# Substitutions in an antibody Fv modelled against Protein L

The surface that this antibody Fv covers on Protein L, from Finegoldia magna, consists mostly of one helix, with a few residues from neighbouring strands and loops. Acidic and basic side chains lie along it among tyrosines and aliphatic residues. Every structure and binding outcome described here is computed rather than measured.

Target sequence: MNIKFAGKEKTPEEPKEEVTIKVNLIFADGKIQTAEFKGTFEEATAEAYRYADLLAKVNGEWTADLEDGGNCMNIKFAGK

Starting design: VH: QVQLVQSGAEVKKPGSSVKVSCKASGYTFTNYLISWVRQAPGQGLEYLGYIVAGYDITNYNEKFKGRVTITADKSTSTAYMELSSLRSEDTAVYYCARGGSLTILLSGPAVWGQGTMVTVSS VL: DVVMTQSPLSLPVTLGQPASISCRSSQSLPRYSPFNFLNWFQQRPGQSPRRLIYKNSKRDSGVPDRFSGSGSGTDFTLKISRVEAEDVGVYYCMQFTFDLETFGQGTKLEIK

Here is the predicted structure of the unmutated complex.
């Protein structure tokens, strides 16, 4: 039996790919906590930055490094 | 079920203080932000501040700085809002509200308490 | 400080017709660009506020799909595609930041 591709099948709109970004929260005392943020890459990154900004209120300024295609993020706090 | 149950209505004199409680249940208390919002009769919503009990982080609306204190008791899963030096214009319904989880979705207040009427009169 | 300005403040609508509520912030949120954290709330008479929309356009659980949010930067809109009697109430926008949450002044929706 022949398999036939639909010649008029509507191409899906470019789906916004949902990703999970694993985040290492690295504190000035050397402790590490992990978190995960989900959504489009832009949404998950924004959520991670908001969380870092919240934690900065008691942990100081932070910097972030993305690794391996953006699937992992290291957020390092300077301490206060 | 996620619930926020607030303490009962209060009548206060000018110059005194009020402390409203917000007992949380149905979720892990330390993983969420609790906000406090008030609404004077016939008026809109006014933000007071928030607490994140898991990190002992608070923030306050500058309008109320020095008069508002927000605390939490992790052992009873209860947040508190205390407003001091009360004035007649502080007459309002006071709400607590919970946002989304800190590690999955940081969003504004989603689950609201029933409100606590505080009346300040002579 | 961020100021959220809503328009209109009073919105009479015929049942079944669309409604649109505007919210403008005095500042953008470039720190989290391109993403914005705008919320919309409904307060029915005598009730606690209920969240409808978060993160500009995401409907909260149990919110009918006739409600939609859109916008970016400083200009945001809540639309109701077909107003129903249960939609009567006051609608608030709110910009959520960890420095300060700020509400708009409210838009009273009434059936005319």
């Amino acid at each position: 039996m022949n398999i036939k591709f639909a010649g008029k099948e509507k191409t899906p709109e470019e789906p916004k790919e949902e990703v999970t970004i694993k985040v290492n929260l690295i504190f000035a005392d050397g402790k590490i906590q992990t978190a995960e943020f989900k959504g489009t890459f832009e949404e998950a990154t924004a959520e991670a930055y908001r969380y870092a900004d919240l934690l900065a209120k008691v942990n100081g300024e932070w910097t972030a490094d993305l690794e391996d295609g953006g699937n992992c993020m290291n957020i390092k706090f300077a301490g206060k | 079920q996620v619930q926020l149950v607030q303490s009962g209505a209060e009548v206060k004199k000018p110059g005194s203080s009020v402390k409203v409680s917000c007992k949380a249940s149905g979720y892990t208390f330390t993983n969420y932000l609790i906000s406090w919002v008030r609404q004077a009769p016939g008026q809109g919503l006014e933000y007071l501040g928030y607490i994140v009990a898991g990190y002992d982080i608070t923030n306050y609306n500058e309008k109320f700085k020095g008069r508002v204190t927000i605390t939490a008791d992790k052992s009873t899963s209860t947040a508190y809002m205390e407003l001091s030096s009360l004035r007649s214009e502080d007459t309002a319904v006071y709400y607590c509200a919970r946002g989304g989880s800190l590690t999955i979705l940081l969003s504004g207040p989603a689950v609201w308490g029933q409100g606590t009427m505080v009346t300040v009169s002579s | 400080d961020v100021v959220m300005t809503q328009s209109p403040l009073s919105l009479p609508v015929t049942l079944g017709q669309p409604a649109s509520i505007s919210c403008r912030s005095s500042q953008s949120l470039p720190r989290y660009s391109p993403f914005n954290f705008l919320n919309w709330f409904q307060q029915r008479p005598g009730q606690s506020p209920r969240r409808l929309i978060y993160k500009n356009s995401k409907r909260d659980s149990g919110v009918p799909d006739r409600f939609s949010g859109s916008g970016s930067g400083t200009d945001f809109t809540l639309k109701i595609s077909r107003v129903e009697a249960e939609d009567v109430g006051v609608y608030y926008c709110m910009q959520f930041t960890f420095d300060l949450e700020t509400f708009g002044q409210g838009t009273k929706l009434e059936i005319k």

HC and LC mark the binder's heavy and light chains, each numbered sequentially. Every candidate is made from the running best and compared with it.

## HC L106Y + LC F96Y

In the starting design, HC L106 in CDR-H3 makes a backbone hydrogen bond to target R50, which LC F96 in CDR-L3 only grazes. Checked in silico, the double tyrosine substitution looks like a downgrade and is dropped. No reliable pose emerges to explain the loss or assign it to either position.

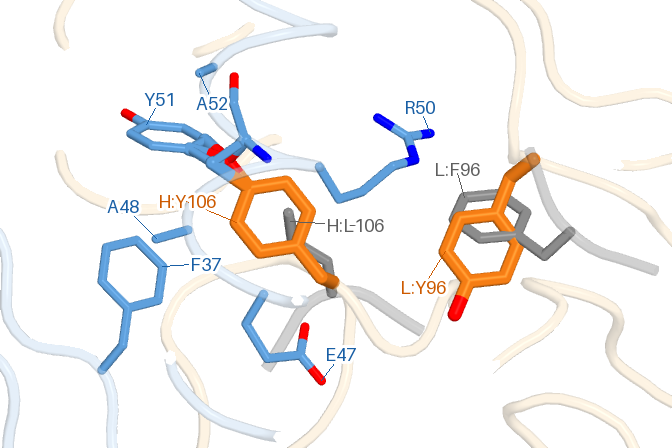
HC L106Y + LC F96Y near target E47, R50 and Y51, with old side chains gray, new ones orange and target residues blue. These views use one predicted model apiece and draw its polar contacts as dashes; the discussion ignores those that don't recur across predictions.

## LC K58N

LC K58, in CDR-L2, makes marginal contact with target E43. The binder carrying asparagine here is predicted to roughly match the running best, so lysine stays. The new pose is uncertain, but the result suggests that the lysine's charge contributes little.

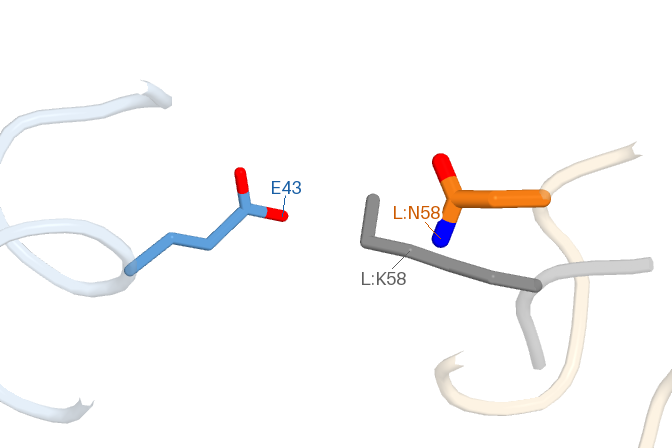
LC K58N beside target E43.

## LC F37Y

LC F37, in CDR-L1, rests against target A46, E47 and R50. The computed effect of adding a hydroxyl is about neutral, and phenylalanine is retained. The tyrosine hydrogen-bonds to target E47 and packs against E47 and R50, but leaves target A46. The new bond may merely repay the lost packing and the cost of desolvating the hydroxyl.

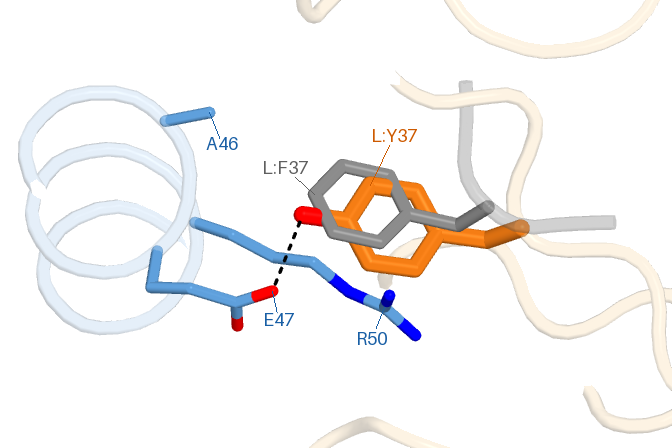
LC F37Y with target A46, E47 and R50.

## HC L106V

This substitution shortens HC L106, whose backbone bonds to target R50. In the prediction, the variant looks like neither a better nor a worse binder than the running best, and it is not adopted. Its placement is unresolved, although a contact made through the backbone could plausibly survive a smaller side chain.

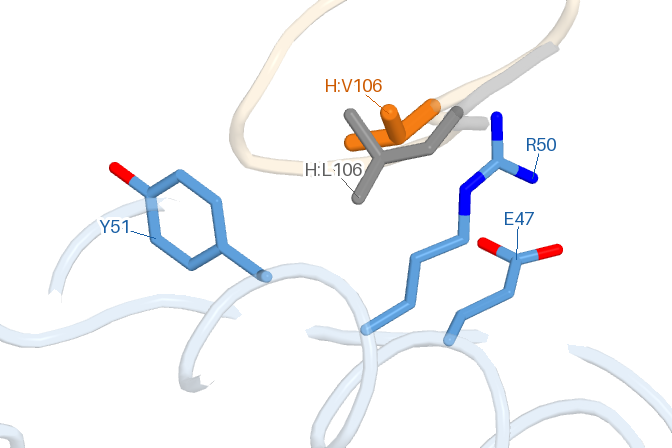
HC L106V near target E47, R50 and Y51.

## LC K58R + LC F96S

Both original residues are at the limit of contact, LC K58 with target E43 and LC F96 with target R50. If we introduce arginine and serine together, we see much tighter predicted binding, and this candidate becomes the running best.

LC R58 forms a salt bridge with target E43, while LC S96 still only skims target R50. In CDR-H3, HC T103 gains packing against target F37 and HC L105 a backbone hydrogen bond to target E47, while the bond from HC L106 to target R50 is among the contacts lost. Arginine's reach and the room freed by serine could both matter, and neither can be credited alone.

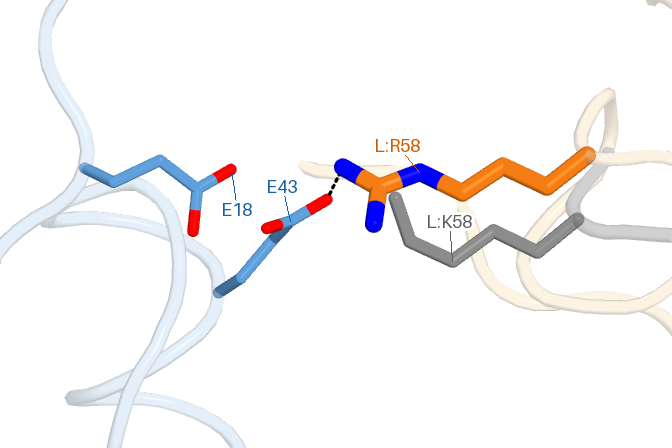
LC K58R with target E18 and E43.

## LC T97W

LC T97, in CDR-L3, lightly brushes target R50. Tested computationally, tryptophan looks like a step down and is rejected. It makes only glancing contact with target A46 and R50. Although LC K55 gains a salt bridge to target E47, LC R31 loses its bridge to target D53, and LC Y32 leaves target Y49 and R50. The bulky ring may be displacing CDR-L1.

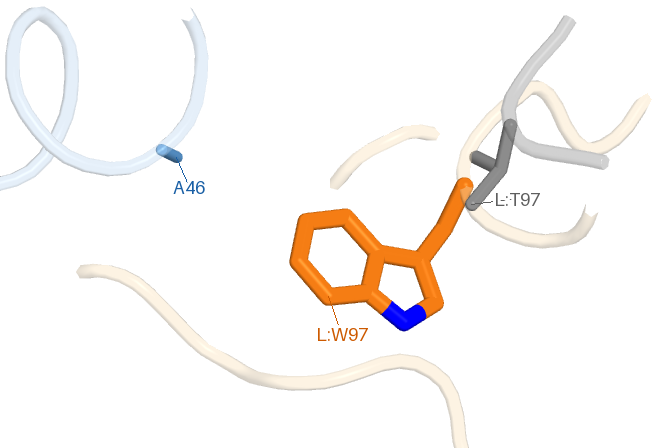
LC T97W beside target A46.

## HC T103N

HC T103, in CDR-H3, lies against F37 on a target strand. With asparagine here, the binder is predicted to fall far short of the running best, which stands. Asparagine keeps that contact, packs against target K38 and hydrogen-bonds to its backbone, while HC I57 loses target K57. These contacts do not readily explain so large a decline, though threonine's methyl group may suit the aromatic ring better than an amide does.

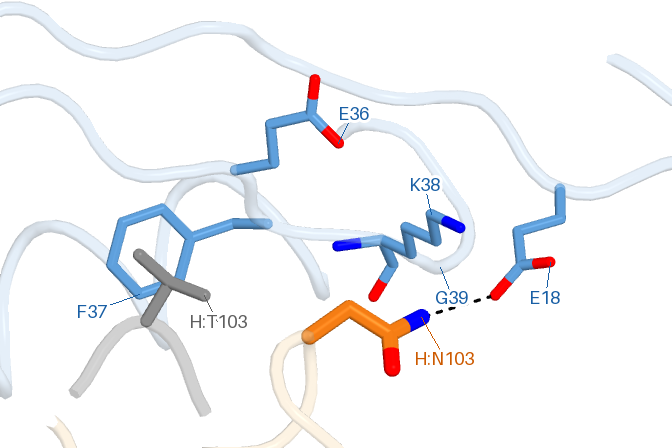
HC T103N near target E36, F37 and K38, with the old binder laid onto the new pose.

## HC L102A + HC T103N

These CDR-H3 neighbours both meet aromatic residues: HC L102 touches target Y51, and HC T103 target F37. The pair's modelled effect on binding is strongly unfavorable, and it is discarded.

Alanine makes no stable contact, asparagine lies against target F37 and K38, and the pose shifts. Despite some gains elsewhere, HC L105 loses target R50 and L54, and HC Y55 its hydrogen bond to target Y51. Since HC T103N is very damaging alone, the alanine's share is unknown.

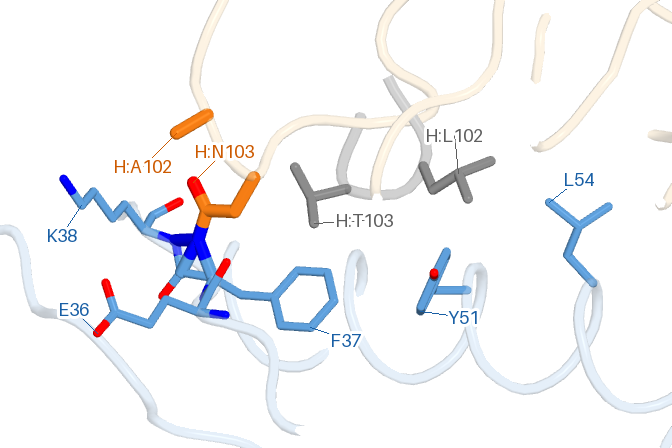
HC L102A + HC T103N with target F37, K38, Y51 and L54.

## LC D99Y

LC D99, in CDR-L3, forms a salt bridge with target K57. The tyrosine variant looks like a far worse binder in the model, so aspartate remains. No dependable pose is available, but a neutral ring cannot replace the charge pair, which is a likely cause.

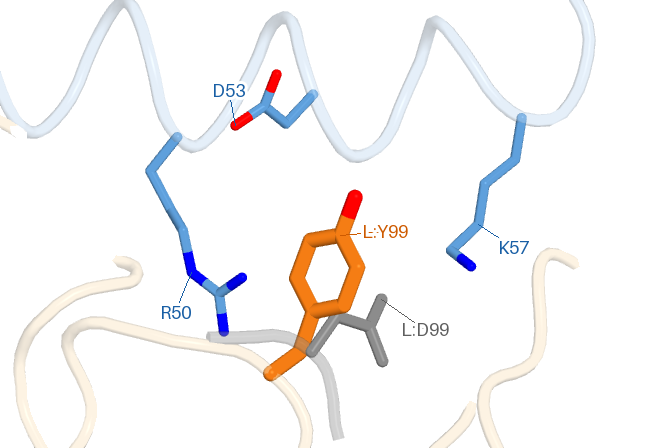
LC D99Y near target R50, D53 and K57.

## HC L102W + LC Y32P

HC L102 contacts target Y51, while LC Y32 in CDR-L1 lies across target A46, Y49, R50 and D53 and hydrogen-bonds to the last. If we introduce tryptophan and proline, predicted binding becomes much looser, and neither is kept.

The tryptophan meets target K38 instead of Y51, and the proline has no persistent contact. The salt bridge from LC R31 to target D53 also disappears. Removing the tyrosine's broad footprint is probably costly, but the two effects cannot be separated.

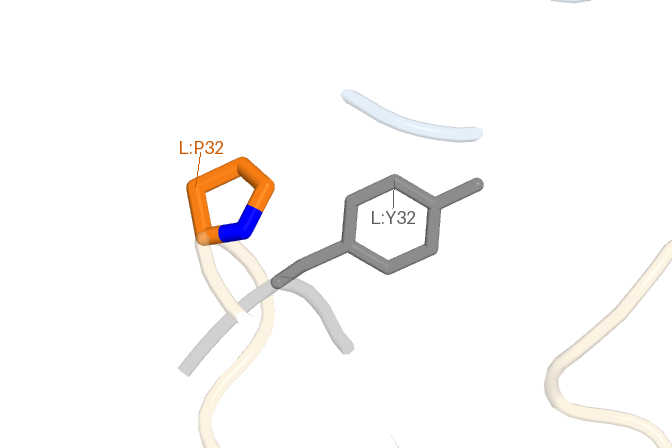
LC Y32P, with the old binder laid onto the new pose and no target residue close enough to draw.

## LC D99R

This substitution reverses the charge of LC D99, the partner of target K57. Checked in silico, it looks like a severe downgrade and is set aside. The geometry is uncertain, but arginine would bring positive charge toward target K57 and R50. Together with the tyrosine result, this points to a need for an acidic side chain.

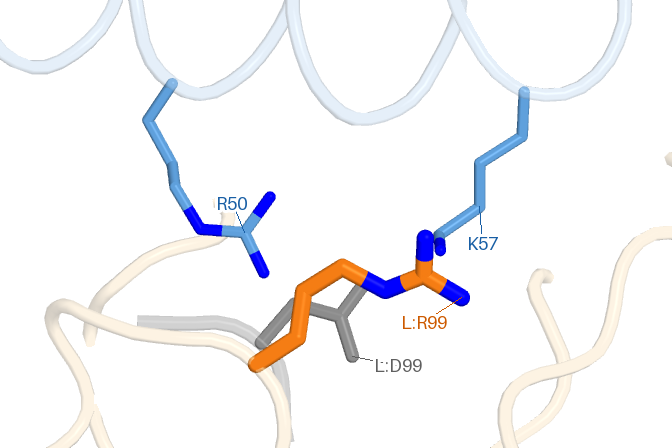
LC D99R near target R50 and K57, with the variant laid onto the earlier design's pose.

## HC I104R + HC L105P

In CDR-H3, HC I104 leans on target E47. HC L105 bonds to that glutamate through its backbone and packs against target R50, Y51 and L54. The binder carrying both substitutions is predicted to underperform the running best by a wide margin and is dropped. It cannot be placed with confidence. Proline lacks an amide hydrogen and restricts the backbone, so it may disrupt the loop, but this candidate does not isolate it.

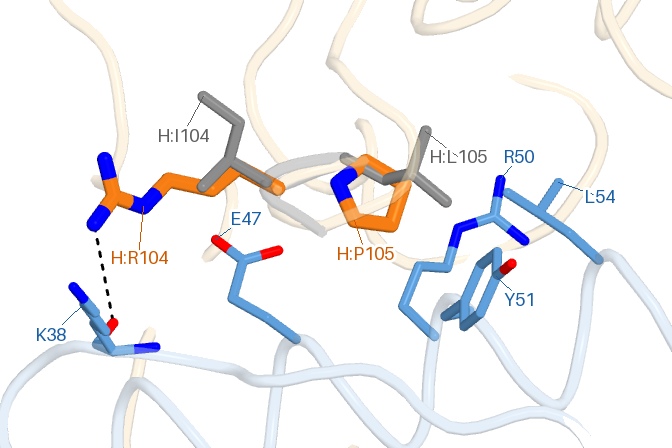
HC I104R + HC L105P with target E47, R50, Y51 and L54.

## HC L106V in the LC K58R + LC F96S background

HC L106 now packs against target A46, E47 and R50, and its backbone bonds to target E47. The computed effect of valine is strongly unfavorable here, so leucine stays. No trustworthy pose is obtained. The same substitution is neutral in the starting design, where leucine lacks this packing, so its extra reach probably matters once the side chain sits against the helix.

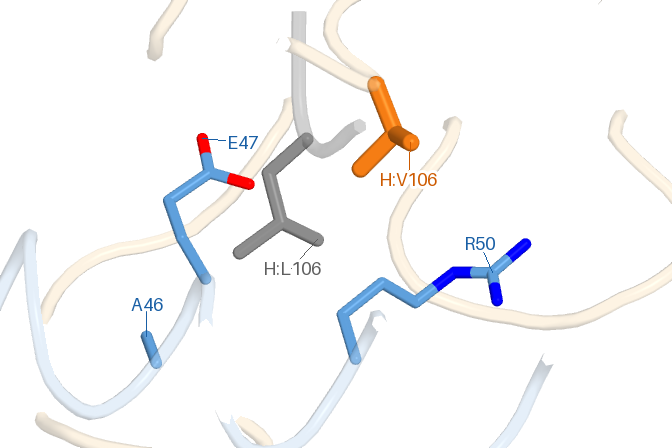
HC L106V near target A46, E47 and R50, with the variant laid onto the earlier design's pose.

## HC L105F

HC L105 sits among target R50, Y51 and L54, with its backbone bonded to target E47. The phenylalanine variant is modelled as a much poorer binder than the running best and is rejected. Its contacts cannot be read reliably, but a larger, flat ring may not fit where leucine does, even though both are hydrophobic.

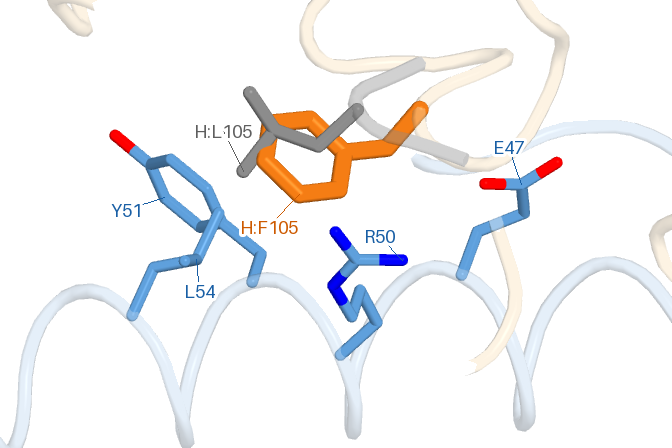
HC L105F with target E47, R50, Y51 and L54.

## HC I57M

HC I57, in CDR-H2, covers target L54, L55, K57 and V58. If we introduce methionine, we see looser predicted binding, so isoleucine is retained. Methionine holds only target L54 and V58; HC Y55 also loses its hydrogen bond to target Q33, and LC S33 its contacts with target E42. A branched, less flexible side chain seems to cover this patch better.

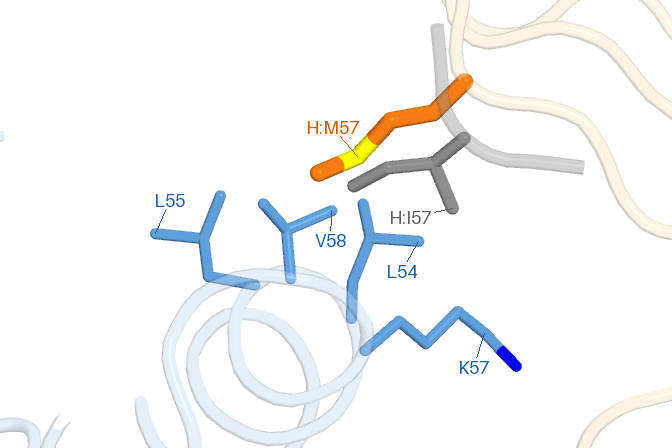
HC I57M with target L54, L55, K57 and V58.

## HC I104R

Here the only residue changed is HC I104, which rests against target E47. Evaluated in silico, arginine looks like an upgrade and joins the running best. It scarcely contacts target E47, and LC S33 loses its hold on target E42, so the contacts do not explain the gain. Longer-range attraction to the target's glutamates is one possibility. The result also implicates proline in the decline of HC I104R + HC L105P.

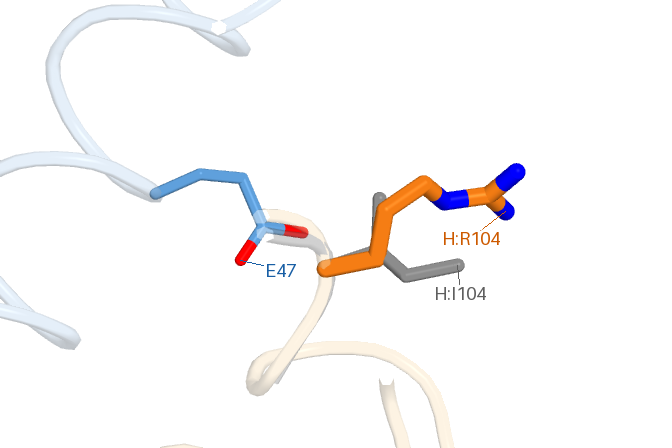
HC I104R beside target E47.

## LC R31K

In the running best, LC R31 of CDR-L1 only just reaches target D53. The binder carrying lysine is expected to bind about equally well, and arginine stays. Lysine forms a salt bridge with target D53, and LC S33 regains its contacts with target E42. These additions bring no clear benefit, perhaps because water competes for the same polar groups.

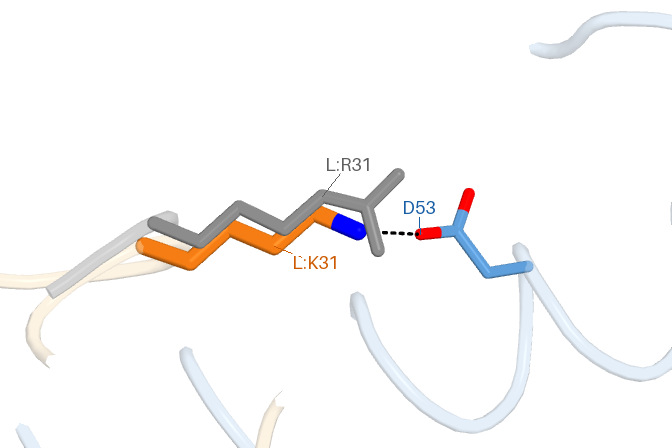
LC R31K beside target D53.

## HC Y55L

HC Y55, in CDR-H2, hydrogen-bonds to target Y51 and packs against target L55. The predicted effect of leucine on binding is favorable, and it is carried forward. It makes only light contact with target Y51, L54 and L55, which does not account for the improvement. A smaller nonpolar residue may be easier to accommodate beside this hydrophobic patch.

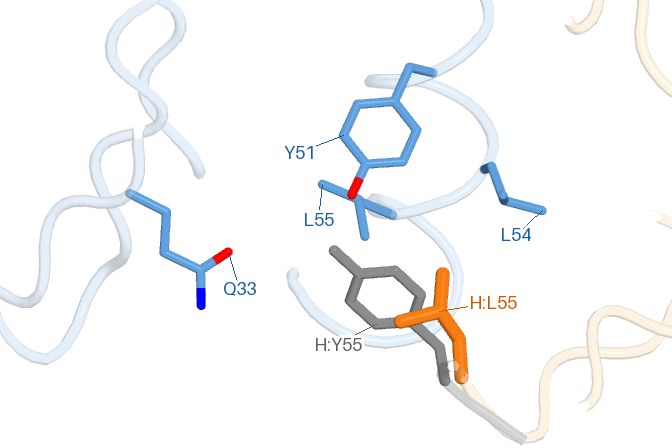
HC Y55L with target Q33, Y51, L54 and L55.

## HC Y55L + HC I104R + LC K58R + LC F96S

The best design overall combines these substitutions. It is predicted to bind far better than the start, and its interface is modelled with confidence.

Final design: VH: QVQLVQSGAEVKKPGSSVKVSCKASGYTFTNYLISWVRQAPGQGLEYLGYIVAGLDITNYNEKFKGRVTITADKSTSTAYMELSSLRSEDTAVYYCARGGSLTRLLSGPAVWGQGTMVTVSS VL: DVVMTQSPLSLPVTLGQPASISCRSSQSLPRYSPFNFLNWFQQRPGQSPRRLIYKNSRRDSGVPDRFSGSGSGTDFTLKISRVEAEDVGVYYCMQSTFDLETFGQGTKLEIK

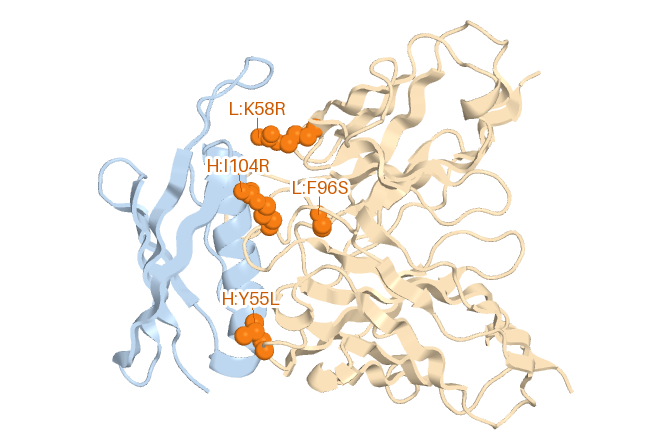
The whole final complex, with the target pale blue, the binder pale orange and the side chains that differ from the start as orange spheres.

## What the target wants from a binder

The predictions favor closely fitted aliphatic side chains along the target helix. Leucines at HC 102, 105 and 106 together cover target A46, E47, R50, Y51 and L54, and the latter two bond to target E47 through their backbones. Isoleucine is preferred at HC 57, against target L54, K57 and V58, and threonine at HC 103, against target F37. Aromatic residues in CDR-L1 extend the interface, with LC Y32 on target Y49 and W62 and LC F37 on target E43 and A46.

Around this packing, the models favor complementary charge. In the final design, LC D99 pairs with target R50 and K57, LC K55 with target E47, and LC R31 with target D53, where lysine serves about as well. LC R58, favored in combination with a small serine at LC 96, bridges target E18 and E43. Arginine at HC 104 and leucine at HC 55 are also preferred, despite little direct contact.

The predictions argue against removing the acid at LC 99, placing proline or phenylalanine at HC 105, shortening a well-packed HC L106, or introducing asparagine at HC 103, methionine at HC 57 or tryptophan at LC 97. On this surface, an added hydrogen bond or salt bridge does not by itself mean better predicted binding, and a substitution tolerated in one background can be costly in another.